Designing a minibinder for the strand edges of an invasion associated locus B protein

An exposed strand edge poses a double chemical problem: its backbone amides and carbonyls need well-aligned partners, while the side chains beside them need a complementary surface. The target here, an invasion associated locus B family protein from Acetobacteraceae, presents strands around T64–A68 and Q158–P165, with nonpolar residues set among glutamines. Structure-based predictions supply every pose and binding effect described here; nothing is measured.

Target sequence: MMVRTAAFLALGLLATPALAQQPPRPAQPAPAIPEPPPPAPGRAWQVVCADEPATPPRNCRLATAIMAQPQNQRIAQVVMMRQPQTRSLSLVFQLPHGAMIPAGISWQVDETTLQRLPFQNSDPAGLYTGMPVTDDLLASLRRGSTLKIGFVVAANRQQITIPVPLAQFDAAVTEFLATEQRAP

Starting binder, 69 residues: NVEVDIIFRNGKTLSEHIDEAREELKKAGFSEEEIEEILREFLKTGVGDFLRAVFPEDILDLIESLIRS

Backbone model:
Amino acid sequence: MMVRTAAFLALGLLATPALAQQPPRPAQPAPAIPEPPPPAPGRAWQVVCADEPATPPRNCRLATAIMAQPQNQRIAQVVMMRQPQTRSLSLVFQLPHGAMIPAGISWQVDETTLQRLPFQNSDPAGLYTGMPVTDDLLASLRRGSTLKIGFVVAANRQQITIPVPLAQFDAAVTEFLATEQRAP
Amino acid sequence: NVEVDIIFRNGKTLSEHIDEAREELKKAGFSEEEIEEILREFLKTGVGDFLRAVFPEDILDLIESLIRS
Repeated sequence: MMVRTAAFLALGLLATPALAQQPPRPAQPAPAIPEPPPPAPGRAWQVVCADEPATPPRNCRLATAIMAQPQNQRIAQVVMMRQPQTRSLSLVFQLPHGAMIPAGISWQVDETTLQRLPFQNSDPAGLYTGMPVTDDLLASLRRGSTLKIGFVVAANRQQITIPVPLAQFDAAVTEFLATEQRAP
Repeated sequence: NVEVDIIFRNGKTLSEHIDEAREELKKAGFSEEEIEEILREFLKTGVGDFLRAVFPEDILDLIESLIRS
């Protein structure tokens, strides 16, 4: 009696086709930007290598999670990695959802010329963009003090700058380059 | 991991804005315990659009006015 009345109303609303709620999704192409490694306590930059290939050159990443103060909240990630086909170095930025997508990001090392990047793709963890790491960029990062990453918050149009410290980067990229050439 | 204090267009950091908001909430008559809860909820989302997801609009207006100044 009581269950029949509620079930009929809910059944009417629940009669929306299950097809719309659980369609088989076509396989999405894997993003060019792989999933970032987990954060490591106590180290600014972490080298993590995949199990395969087991012989050098290995598939490794150099990454840092960016923790905003004072609340110590993870807001972004920076990853250096090799592209699968070409082995060329890339620098990948993961930014939080809520960034104004048409604005992309800006970046610079210290007070060098500000550069801009459009966002490339997204997943549940955030928005992604990246660029090749040329020899000049790598040298700039190894000698620099701060990698500044700028973006715009969509809701209020606030410009945000993330000042990523580079103090440990030179040693970390040296470790990354050595590790990818070393057997496990 | 790296620890950063994000910087707004006016050159102030998030930490500076939080400290100013704390002082203005004290002036508005909120207790220390109320202030910590308001700021904790405000800061859960961190940066961007998600700052707006947790607070009532009147508290957001107060906090925003403090941050913007």

The binder's N-terminal segment runs along both target strands. Binder V2 and V4 form backbone hydrogen bonds in the target's A65–Q69 stretch, while binder I7 and R9 pair with target T161 and Q159. Its helices reach target P70, Q71, I75, F151 and A155. Each mutant is made from the running best, initially this design, and compared with it. Substitutions always refer to the binder.

D5T+K44N scores far below the running best. Binder D5, in the loop after the strand, only grazes target Q69 and P163, and K44 in helix 2 bonds to target Q73 through its backbone. The mutant has no reliable pose, and these modest side-chain roles do not explain the drop.

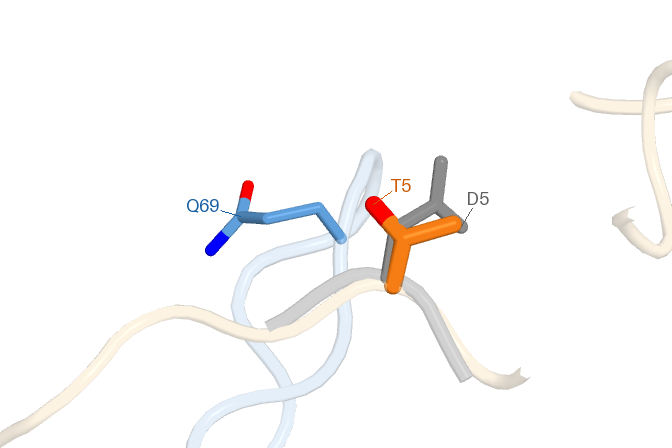
D5T beside target Q69, with the old side chain gray, the new one orange and target residues blue. Each close-up shows one of several predicted models, with close polar atoms joined by dashes; the discussion ignores those that don't recur across predictions.

T45I+F50L is predicted to be tolerated. Loop residue 45 loses its backbone hydrogen bond to target Q73, but binder V47 gains one, and binder L43 now contacts target P70. Position 50, in helix 3, trades a glancing contact with target Q73 for one with Q71. The gains plausibly offset the loss.

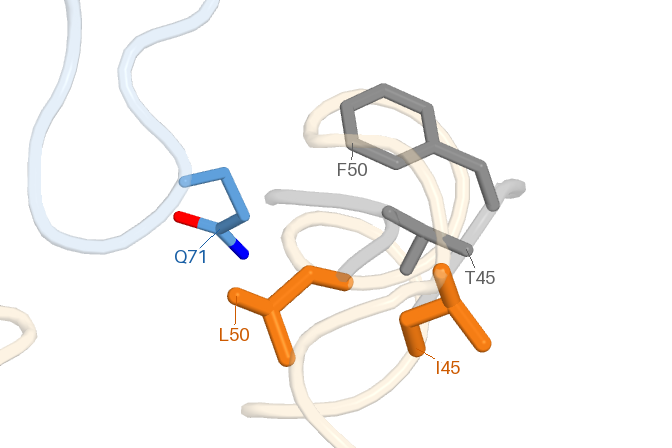
T45I+F50L near target Q71, with the old binder superimposed on the new pose.

N1M+H17A+D49I leaves the modelled interface about level. Methionine keeps the terminal residue's contacts with target P39, A65 and M67 and its backbone bonds to R43 and A44, which need no particular side chain. Helical positions 17 and 49 make no lasting target contact before or after, and binder V47 loses target I75.

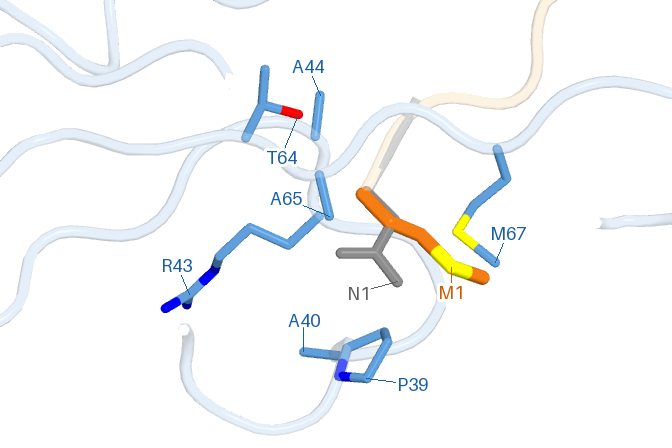
N1M among target P39, R43, A44, A65 and M67.

With N1Q+E3Y, the computed result is again essentially unchanged. Glutamine preserves the contacts at position 1. On the binder's strand, tyrosine reaches target M67 and N72 as well as Q69, which glutamate already touches. However, the pose shifts and binder V4 loses target I162, perhaps cancelling any benefit from the ring. The starting design remains the running best.

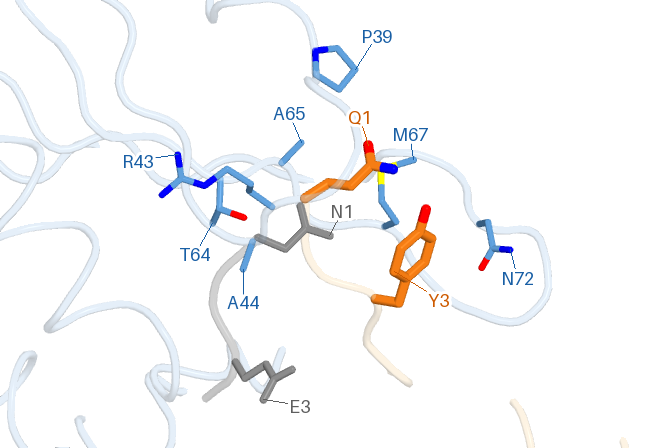
N1Q+E3Y with target P39, R43, A44, M67 and N72.

N1L+V4P+L14D is predicted to be severely damaging, and no dependable pose emerges. Binder V4 normally pairs with the backbone of target M67 and Q69, and proline has no amide hydrogen to donate. Aspartate also puts a charge where L14, in helix 1, rests against target P70. Either could be responsible, and the terminal leucine cannot be assessed separately.

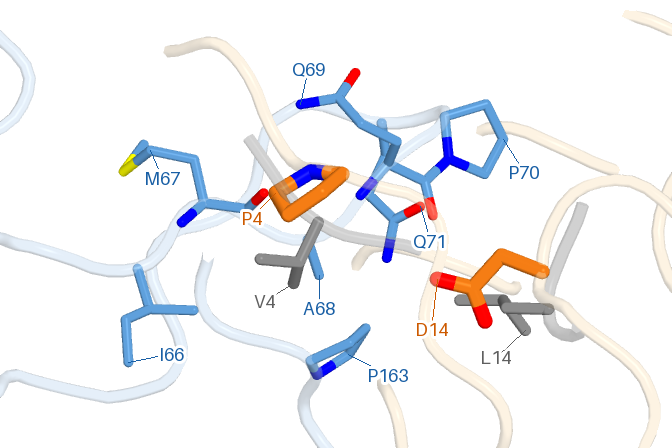
V4P+L14D placed on the earlier pose, beside target I66, M67, Q69, P70 and P163.

The modelled interface deteriorates sharply with V2K+D49E, leaving the binder's placement uncertain. Binder V2 sits against target A44, I66 and P165, a nonpolar patch likely to suit a long, charged lysine poorly. D49 has no stable target contact to lose, so position 2 is the likelier cause.

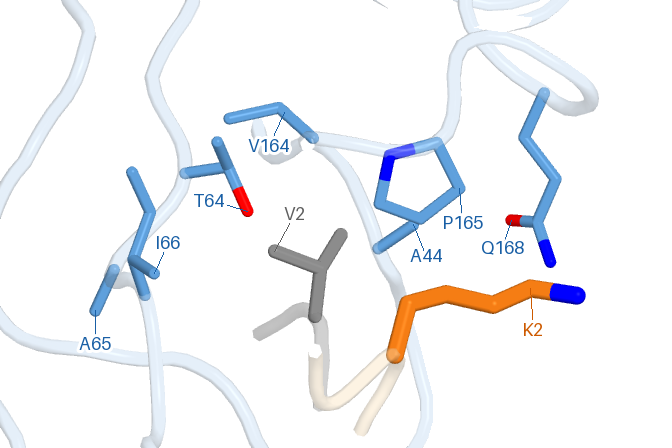
V2K overlaid on the earlier pose, among target A44, T64, I66 and P165.

E3D+I7W is computed to be strongly unfavorable, with no trustworthy pose. Aspartate shortens the side chain that meets target Q69 and is a poor strand former. Tryptophan adds bulk in the loop where binder I7 lies against target P163 and pairs with the T161 backbone. Either might disturb the segment's alignment.

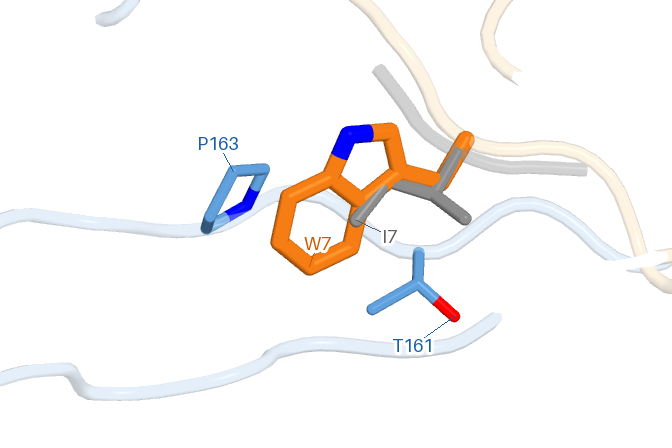
I7W next to target T161 and P163.

V2A+D49Y scores about the same as the running best. Alanine keeps the backbone bonds to target A65 and M67 and the contact with P165, but gives up A44, T64 and I66; binder N1 also loses its bond to A44. In the shifted pose, binder Y49 meets target A68, and binder F50 reaches target I75, F151 and I160. Packing from helix 3 may compensate for the smaller strand residue.

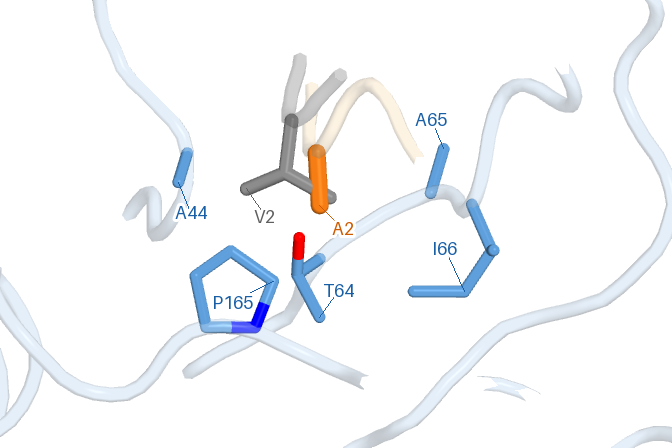
V2A with target A44, T64, I66 and P165, the old binder aligned to the new pose.

I7T+T45W scores below the running best and cannot be placed with confidence. Threonine keeps isoleucine's branching but offers less nonpolar surface to target P163. Tryptophan enlarges the loop residue whose backbone bonds to target Q73. That bond is expendable in T45I+F50L, so its loss alone seems an insufficient explanation.

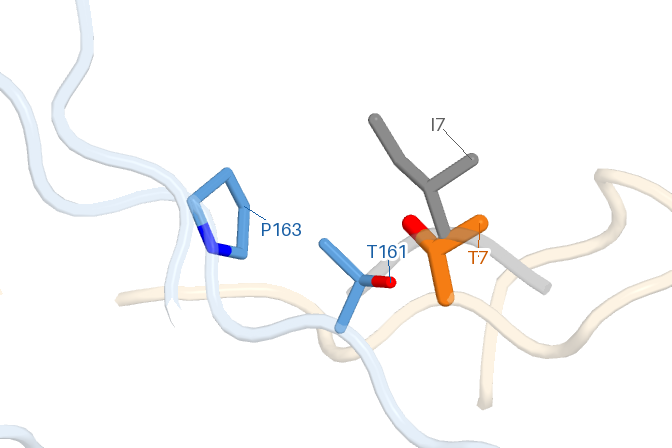
I7T alongside target T161 and P163.

For E3M+I7S+F8L, the prediction is a large deterioration, without a settled pose. The original residues contact target Q69, P163, and Q158 with I160, respectively. Serine and leucine both shrink nonpolar side chains along the target's strand. Mutants replacing I7 with tryptophan, threonine or serine all fare worse, suggesting that isoleucine fits well, although each carries other substitutions.

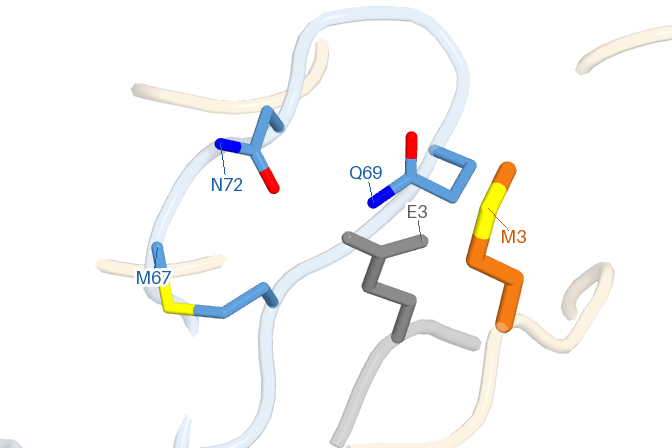
E3M mapped onto the earlier pose, near target M67, Q69 and N72.

V2L+V4I is computed to be unfavorable despite its conservative chemistry, and its pose is unreliable. Both valines contact target I66, with V2 also against P165 and V4 against I162 and P163. An extra carbon at each position may crowd this surface and hinder backbone pairing.

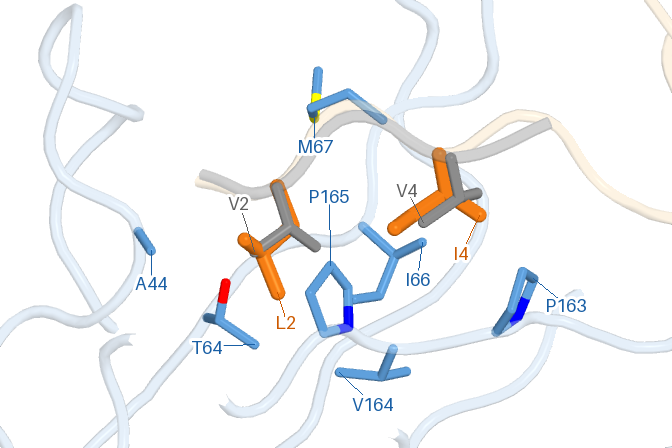
V2L+V4I against target I66, M67, P163 and P165.

With E3K+D49I+V54F, the modelled interface improves, and this mutant becomes the running best. Lysine keeps the contact with target Q69 despite the reversed charge. In helix 3, I49 merely brushes target Q71, while F54 reaches target V153, where valine has no steady contact. That added nonpolar packing is a plausible source of the gain, though no mutant isolates it.

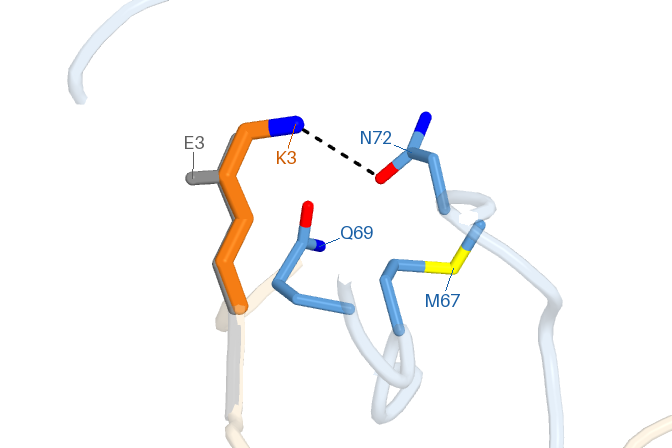
E3K near target M67, Q69 and N72.

I6V+R9Y is predicted to be damaging relative to this new running best, and yields no convincing pose. Valine trims the loop side chain that contacts target I160. Tyrosine replaces an arginine that lies along target Q159 and pairs with its backbone. Reduced packing at position 6 or an awkward ring at position 9 could explain the result.

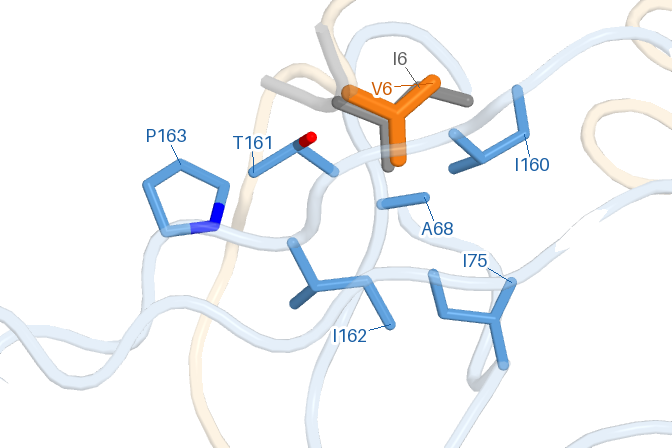
I6V set on the earlier pose, with target I75, I160, I162 and P163.

L25V+L62E scores far above the running best and is carried forward. Position 25, in helix 1, has no steady target contact in either form, and E62, in helix 4, only just reaches target Q71. The pose shifts, bringing binder V2 against target T64, binder I6 against target I162 and binder I18 against target P70. The effect therefore looks indirect, perhaps through altered packing of the binder's helices.

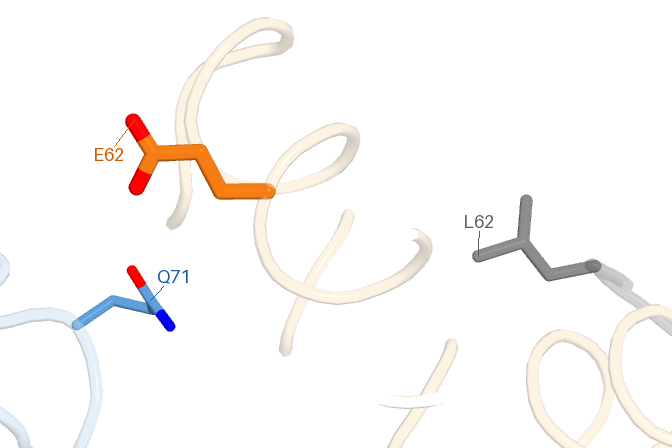
L62E near target Q71, with the old binder fitted onto the new pose.

N1M+R9P is computed to be highly unfavorable, with no credible pose. Binder N1 contacts target P39 and M67 and bonds to R43 and A44, while binder R9 pairs with the target Q159 backbone. Proline cannot donate a backbone hydrogen bond and restricts the loop. Methionine is tolerated in an earlier mutant, but that is a different background, so the cause stays unresolved.

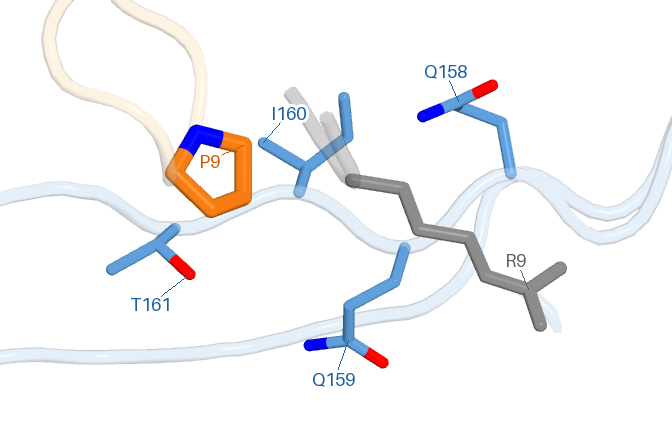
R9P transferred onto the earlier pose, beside target Q158, Q159, I160 and T161.

V4A+R9P is predicted to be advantageous and becomes the running best. Alanine retains the backbone bonds to target M67 and Q69 and the contact with P163, while giving up I66 and I162. Proline loses the bond to target Q159, yet binder D5 gains contact with target Q69 and binder G46 forms a backbone hydrogen bond to target Q158. R9P is thus not harmful in every context. A smaller residue at position 4 may let the segment settle in a way that accommodates it.

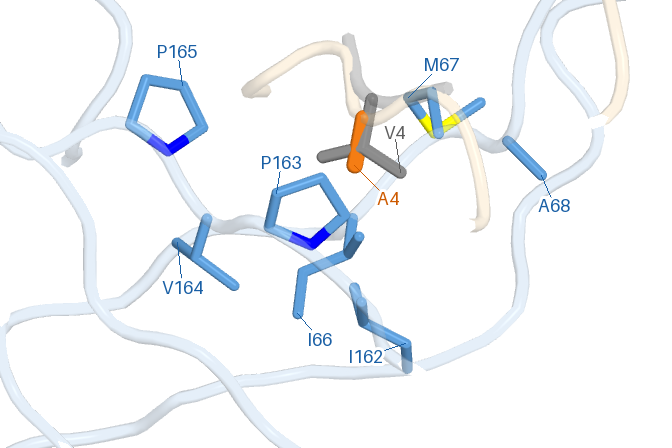
V4A among target I66, M67, I162 and P163.

The best design overall combines E3K+V4A+R9P+L25V+D49I+V54F+L62E. It scores far above the starting design, and its interface is predicted with confidence.

Final binder: NVKADIIFPNGKTLSEHIDEAREEVKKAGFSEEEIEEILREFLKTGVGIFLRAFFPEDILDEIESLIRS

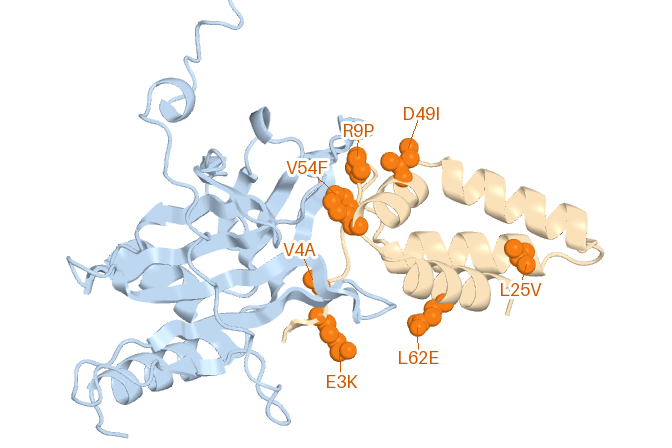
The final complex, with the target pale blue, the binder pale orange and side chains that differ from the start as orange spheres.

The predictions favor a binder that pairs with both target strands: positions 2 and 4 with the backbone at A65, M67 and Q69, and position 7 with T161. Small nonpolar side chains suit positions 2 and 4, with valine facing target A44, I66 and P165 and alanine facing P163. Binder I6, I7 and F8 are worth keeping to cover target I160, I162 and P163. Positions 1 and 3 appear more permissive, and pairing at position 9 can be given up in a suitable context.

The final model also favors nonpolar support from the helices. Binder F50 covers target I75 and I160, binder F54 meets target P96, G98, F151 and V153, and binder L14 and I18 rest on target P70. The V25 and E62 pair is worth retaining despite making little direct contact. The predictions argue against extra bulk or charge at position 2, proline or a larger residue at position 4, and polar or very large residues at position 7. Because every mutant combines substitutions, these preferences remain inferences to check one at a time.